Reshaping a two-helix minibinder against Brevibacterium TonB

The surface that the binder covered on the energy transducer TonB from Brevibacterium had two parts: a face of β-strands running out to the end of the chain, and one side of a neighboring helix. Both mixed small or nonpolar side chains with arginines. The target sequence may represent just one domain of the protein.

Target sequence: MTAPLVLSRPRAASPARPLSRRTAQGPRPPGPEDDARIAATARSLAVACLEIFAGLRRSESIARWVDRDLLERIDRRAQLRAELSPPRPPADPDPRRRVRAGTARVCRIDDGIAEVTVVVHTPQRSRAVAIRLELITTRWTMTALQTM

The starting binder, 79 residues with two helices joined by a loop: HKKKKKKKRKEIKKELKELLFRLQRKGEDAQEKLAQAFLSADDNPEEDREFHKKLFKYARKFDEIFEDLEELVVKIIKE

All structures and outcomes here were computed, and none was measured in an assay. Each mutant carried one or more replacements in the binder and was compared with the template, meaning the best design up to that point.

The D63E mutant looked like a step backward in predicted binding. On the binder's second helix, D63 had formed a salt bridge with target R77 and hydrogen bonds to the backbone of T147 and M148. Glutamate kept the hydrogen bonds but lost the bridge, perhaps leaving its charge poorly compensated.

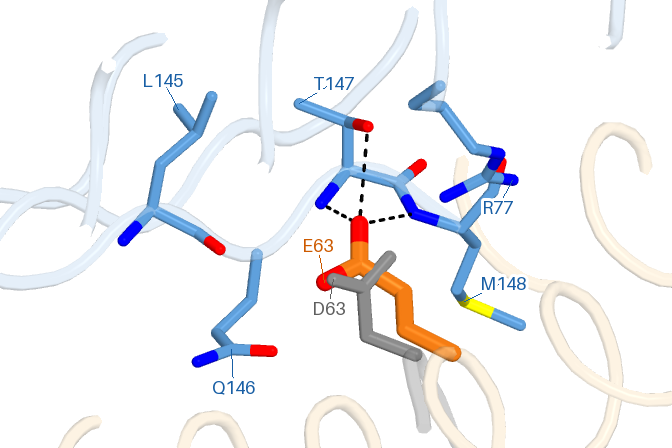
D63E near target R77, T147 and M148, with the old side chain gray, the new one orange and target residues blue. Dashes in these pictures mark polar contacts in a single prediction; only those that persist from model to model count as bonds in the text.

For the A35E, K53Y, V74Y mutant, predicted binding deteriorated sharply, and no reliable pose emerged. Binder A35 had grazed target T117, V119 and A128, V74 had rested against L80, E83 and L84, and K53 had no consistent partner. Crowding at 35 or 74 was plausible, but the replacements could not be judged separately.

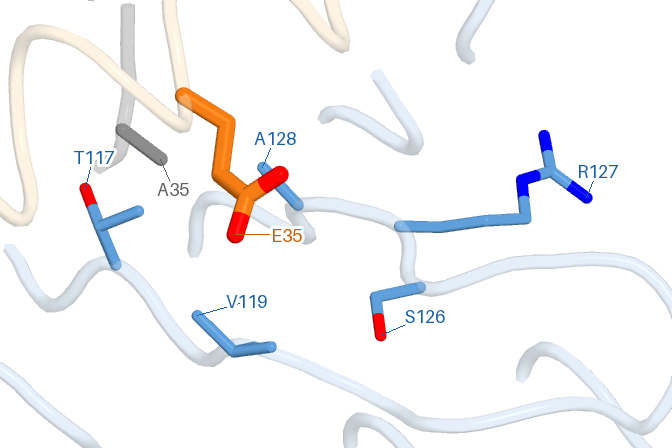
A35E near target T117, V119 and A128.

Relative to the template, D63M made the predicted interaction stronger, and it was carried forward. Methionine gave up the R77 salt bridge and the backbone hydrogen bonds, and lay against target T147 and M148. Since glutamate had also lost that bridge, the contrast suggested that a flexible nonpolar chain suited this site better than an acid.

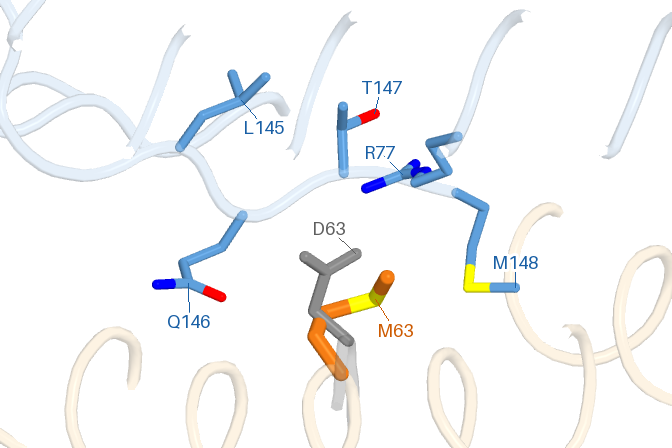
D63M near target R77, T147 and M148.

The modeled complex suggested that Q24K, E28Q and Q31D together loosened binding. On the first helix, K24 brought a positive charge close to target R81, and Q28 lost the salt bridge to R125, while D31 gained one to R127. The first two changes may have outweighed the third, though none was isolated.

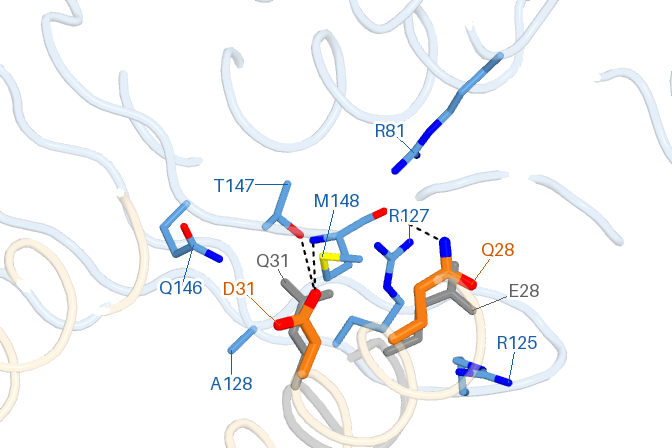
Q31D and E28Q near target R125, R127 and M148.

It seemed that Q31S was unfavorable to predicted binding. Binder Q31 had hydrogen-bonded to target R127 and T147 and to the backbone of A128 and M148. Serine retained only contact with R127 and a hydrogen bond to A128, and was probably too short to link the strand to the chain's end.

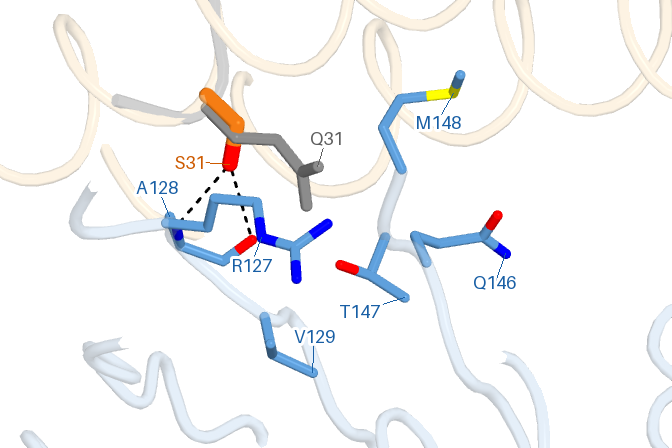
Q31S near target R127, A128, T147 and M148.

The Q31D, D48N, E67M mutant's predicted affinity was higher than the template's, and all three replacements were kept. Binder D31 formed a salt bridge with target R127 while still hydrogen-bonding to A128 and T147. N48 and M67 gave up salt bridges but stayed against R105 and R77, respectively; an arginine's long stem can accommodate a nonpolar neighbor. Q31D had now appeared in both a loss and a gain, so the credit belonged to the combination.

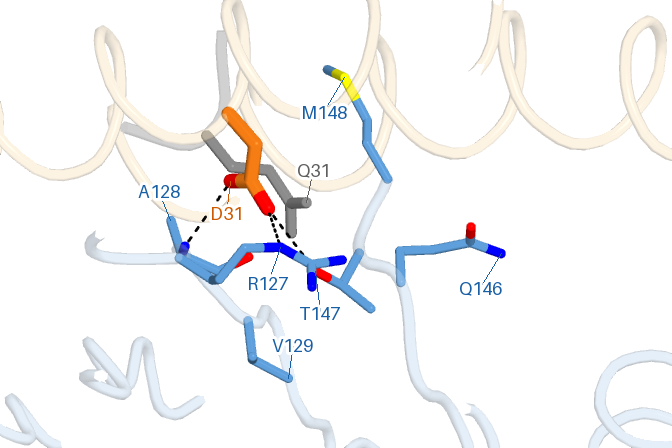
Q31D near target R127, A128 and T147.

The Q24W mutant looked like a large step backward in the prediction. Binder Q24 had touched target R81, and tryptophan reached L84 as well. Contacts shifted around binder E28 and D31, so the bulky ring may have nudged the first helix out of its preferred position.

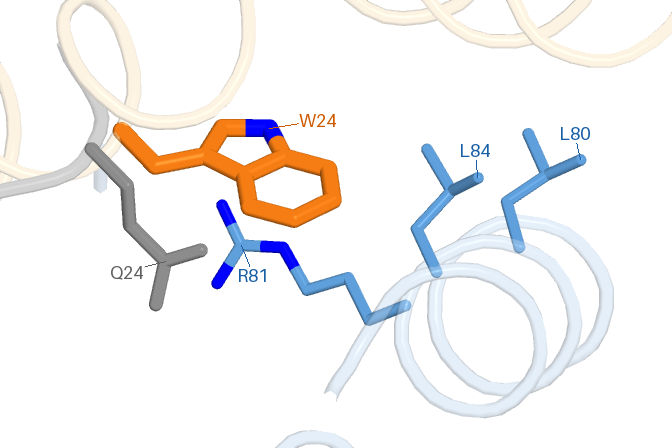
Q24W near target R81 and L84.

For the M67L mutant, predicted binding deteriorated greatly. Both side chains lay against target R77, so the local contacts did not explain the drop. One possibility was that branched leucine could not follow the arginine's stem as methionine did.

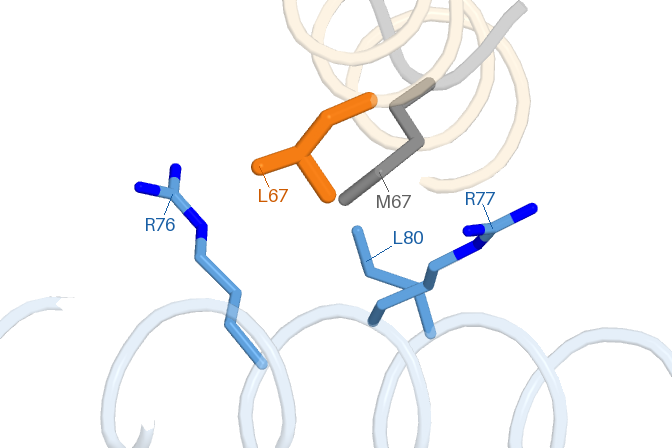
M67L near target R76, R77 and L80.

Relative to the template, L55R made the modeled interaction much weaker. On the second helix, L55 had covered target A128, V129 and A130. Arginine left that nonpolar patch and hydrogen-bonded to Q146, while binder D31 lost its R127 salt bridge. A new hydrogen bond was apparently poor payment for the lost hydrophobic contact.

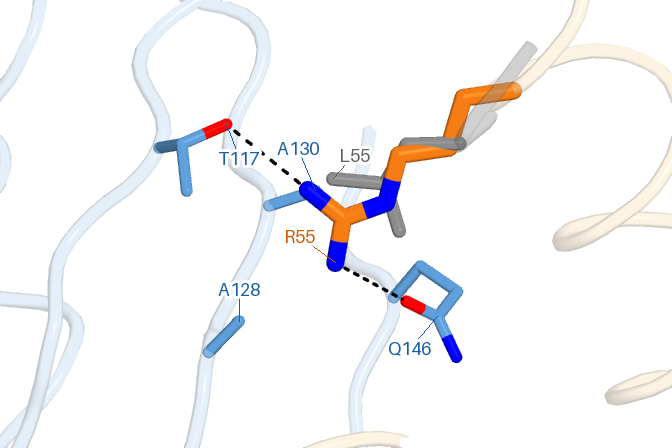
L55R near target A128, A130 and Q146, with the old binder laid onto the new pose.

The modeled complex suggested that A30G loosened binding. Binder A30 had only brushed target M148, and glycine had no lasting contact. Glycine's flexibility may have unsettled the helix beside D31, which lost its hydrogen bond to the backbone of target A128.

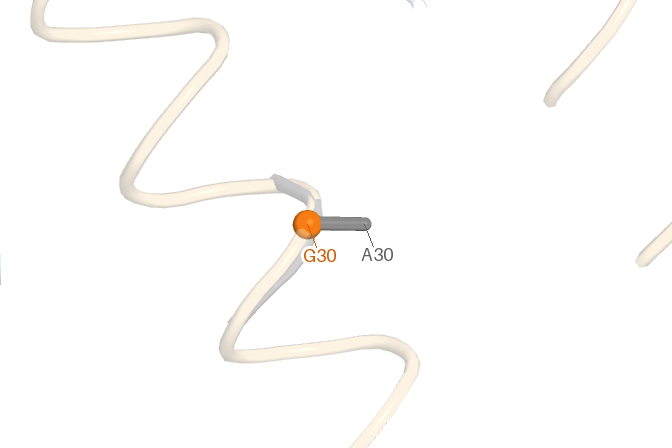
A30G, with the old binder laid onto the new pose and no target residue close enough to draw.

It seemed that K17E was unfavorable to binding in the model. In this template, K17 only skimmed target L84, and glutamate found no regular partner. So marginal a contact offered little explanation for the result.

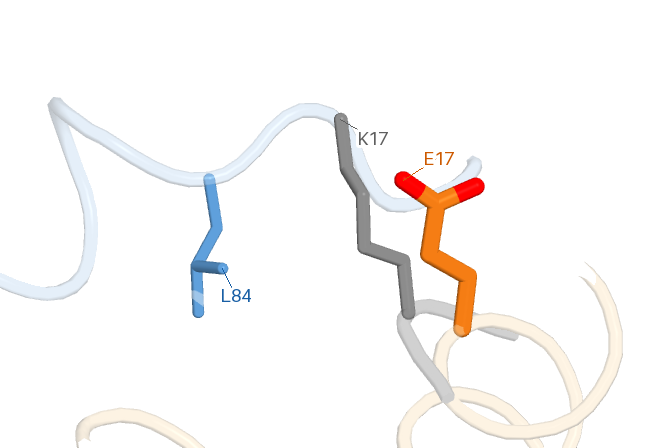
K17E near target L84.

The A30W, F38L, M67I mutant's computed affinity was far lower than the template's. Binder W30 made no consistent contact, and I67 stayed against target R77. F38 had spread over T103, R105, T117 and V119, whereas leucine packed only against the last two, though it kept the backbone hydrogen bond to R105. Reduced coverage and another branched residue at 67 could each have contributed.

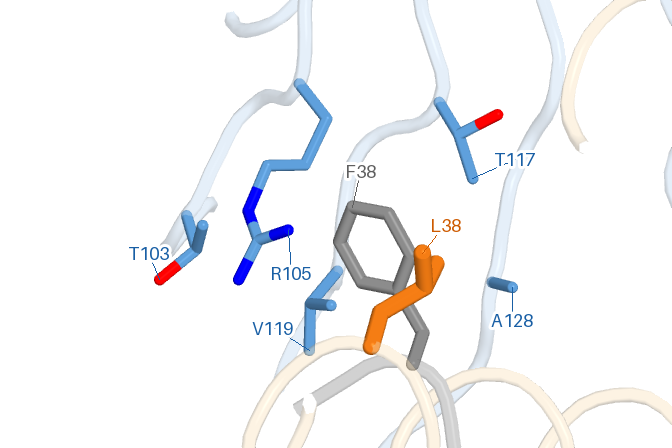
F38L near target T103, R105, T117 and V119.

The A35I mutant looked like a step backward in predicted binding. Isoleucine touched the same target residues as alanine: V119, S126, R127 and A128. Nearby, however, binder D31, E32 and L39 lost packing contacts, suggesting that the larger side chain propped the helix away from the strands.

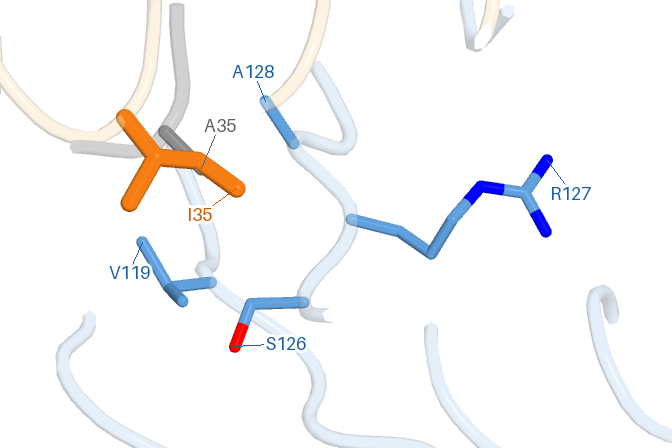
A35I near target V119, S126, R127 and A128.

For the D31T, R49I, L55F mutant, predicted binding deteriorated steeply. Binder T31 lost the salt bridge to target R127 and the hydrogen bond to T147. I49 kept C107 but no longer reached I109, and F55 traded V129 for T117. The loss at 31 echoed the serine result, but any of the three could have been responsible.

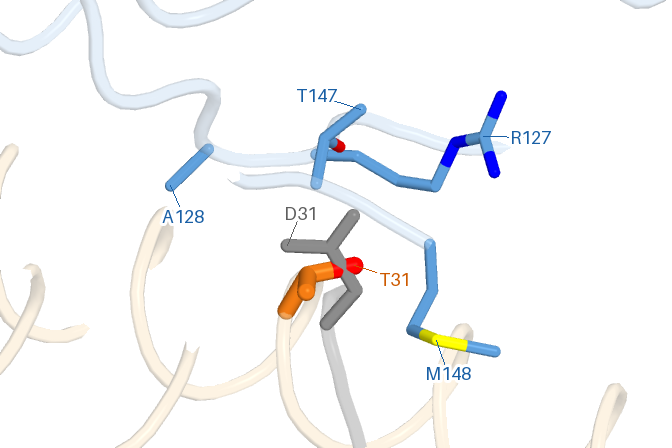
D31T near target R127, A128, T147 and M148.

Relative to the template, D42G made the predicted interaction weaker. In the binder's loop, D42 had made only glancing contact with target R105. Glycine added a backbone hydrogen bond to it, and neighboring D43 gained a salt bridge. These gains did not explain the outcome; a floppier loop may have offset them.

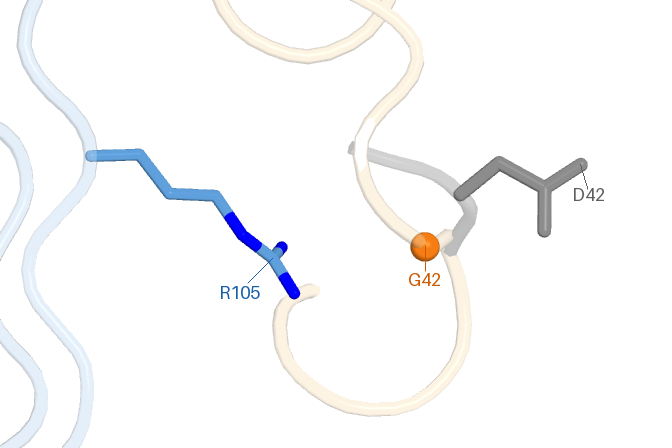
D42G near target R105.

The modeled complex suggested that E28K, L34F and A41E together left binding essentially unchanged, so the template stayed. Binder K28 exchanged a salt bridge with target R125 for a backbone hydrogen bond, F34 settled against M148, and E41 kept alanine's backbone bond to R105. Either the bridge mattered little or the effects canceled.

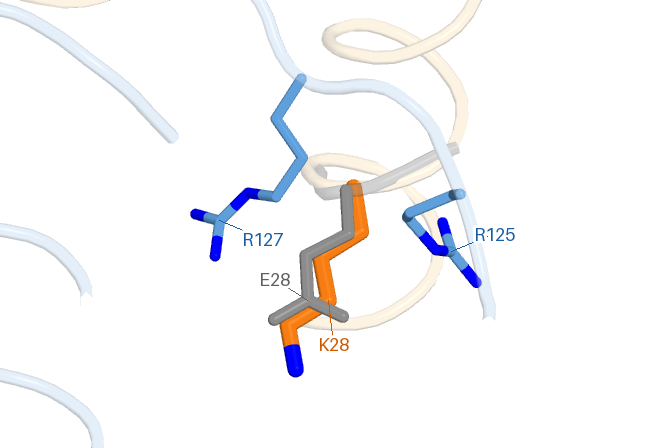
E28K near target R125 and R127.

It seemed that A35Q, D42V and E71S together were highly unfavorable to predicted binding, and no dependable pose was found. Binder A35 had fitted against the strands, D42 had been near target R105, and E71 had formed a salt bridge with R76. Every enlargement at 35 had accompanied a loss, although only isoleucine was tested alone.

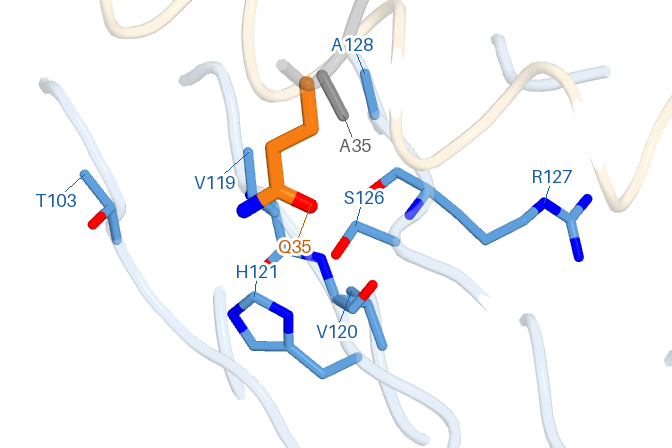
A35Q near target V119, S126, R127 and A128, with the mutant laid onto the earlier design's pose.

The E70M mutant's predicted affinity was higher than the template's, and it became the new template. On the second helix, E70 had lain against target L80 and L84, by this stage without a salt bridge. Methionine touched the same leucines, while binder M67 gained contact with L80 and V73 with L84. Swapping an unpaired charge for a nonpolar chain probably suited this hydrophobic patch.

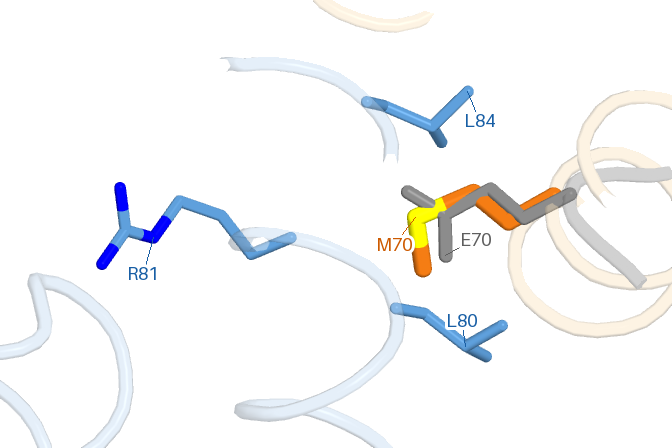
E70M near target L80, R81 and L84.

The F56A mutant looked like a wash in the prediction and was not kept. Binder F56 had touched target A130, A144 and Q146, while alanine reached only Q146. Binder N48 and H52 gained hydrogen bonds, so the ring was either dispensable or compensated for.

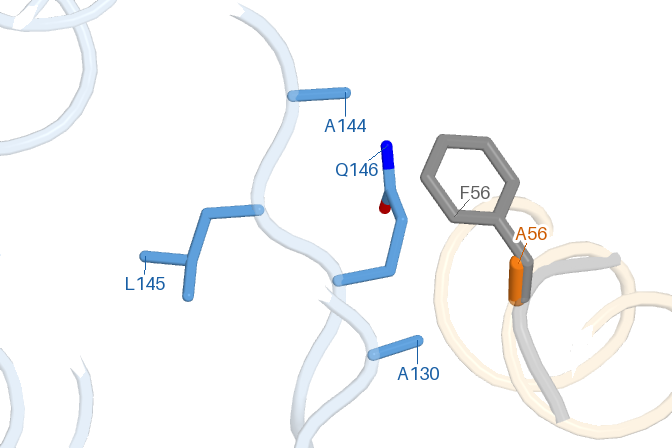
F56A near target A130, A144 and Q146.

The best design overall was therefore the E70M template, carrying Q31D, D48N, D63M, E67M and E70M. Its predicted binding was far better than that of the start, and its interface was modeled with confidence.

Final sequence: HKKKKKKKRKEIKKELKELLFRLQRKGEDADEKLAQAFLSADDNPEENREFHKKLFKYARKFMEIFMDLMELVVKIIKE

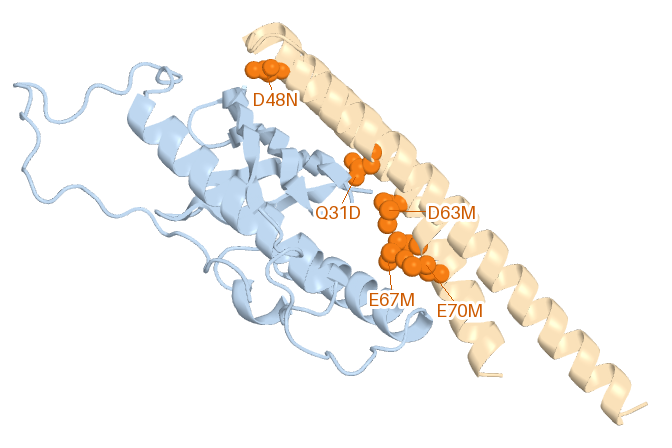
The final complex, with the target pale blue, the binder pale orange and side chains that differ from the start as orange spheres.

Along the binder's second helix, the predictions favored nonpolar side chains where the start had acids. Methionine at 63 met target R77 and M148, and methionine at 70 met L80 and L84, each supported by a single replacement. Between them, position 67 preferred methionine to leucine. Against the strands, the predictions favored leucine at 55 over target A128 to A130 and a small alanine at 35. Position 31 did best with a polar side chain reaching R127 and the chain's end, aspartate in the final design. F38 covered a broad patch but was never tested alone, whereas the ring at 56 appeared optional.

The changes to avoid, by these predictions, were bulk at binder positions 24 and 35, arginine at 55, serine at 31, glutamate at 17 or 63, and glycine at 30 or 42. Despite its many arginines, this target did not simply reward negative charge: the models favored acids where they had a partner, and closely fitting nonpolar side chains across the middle of the interface.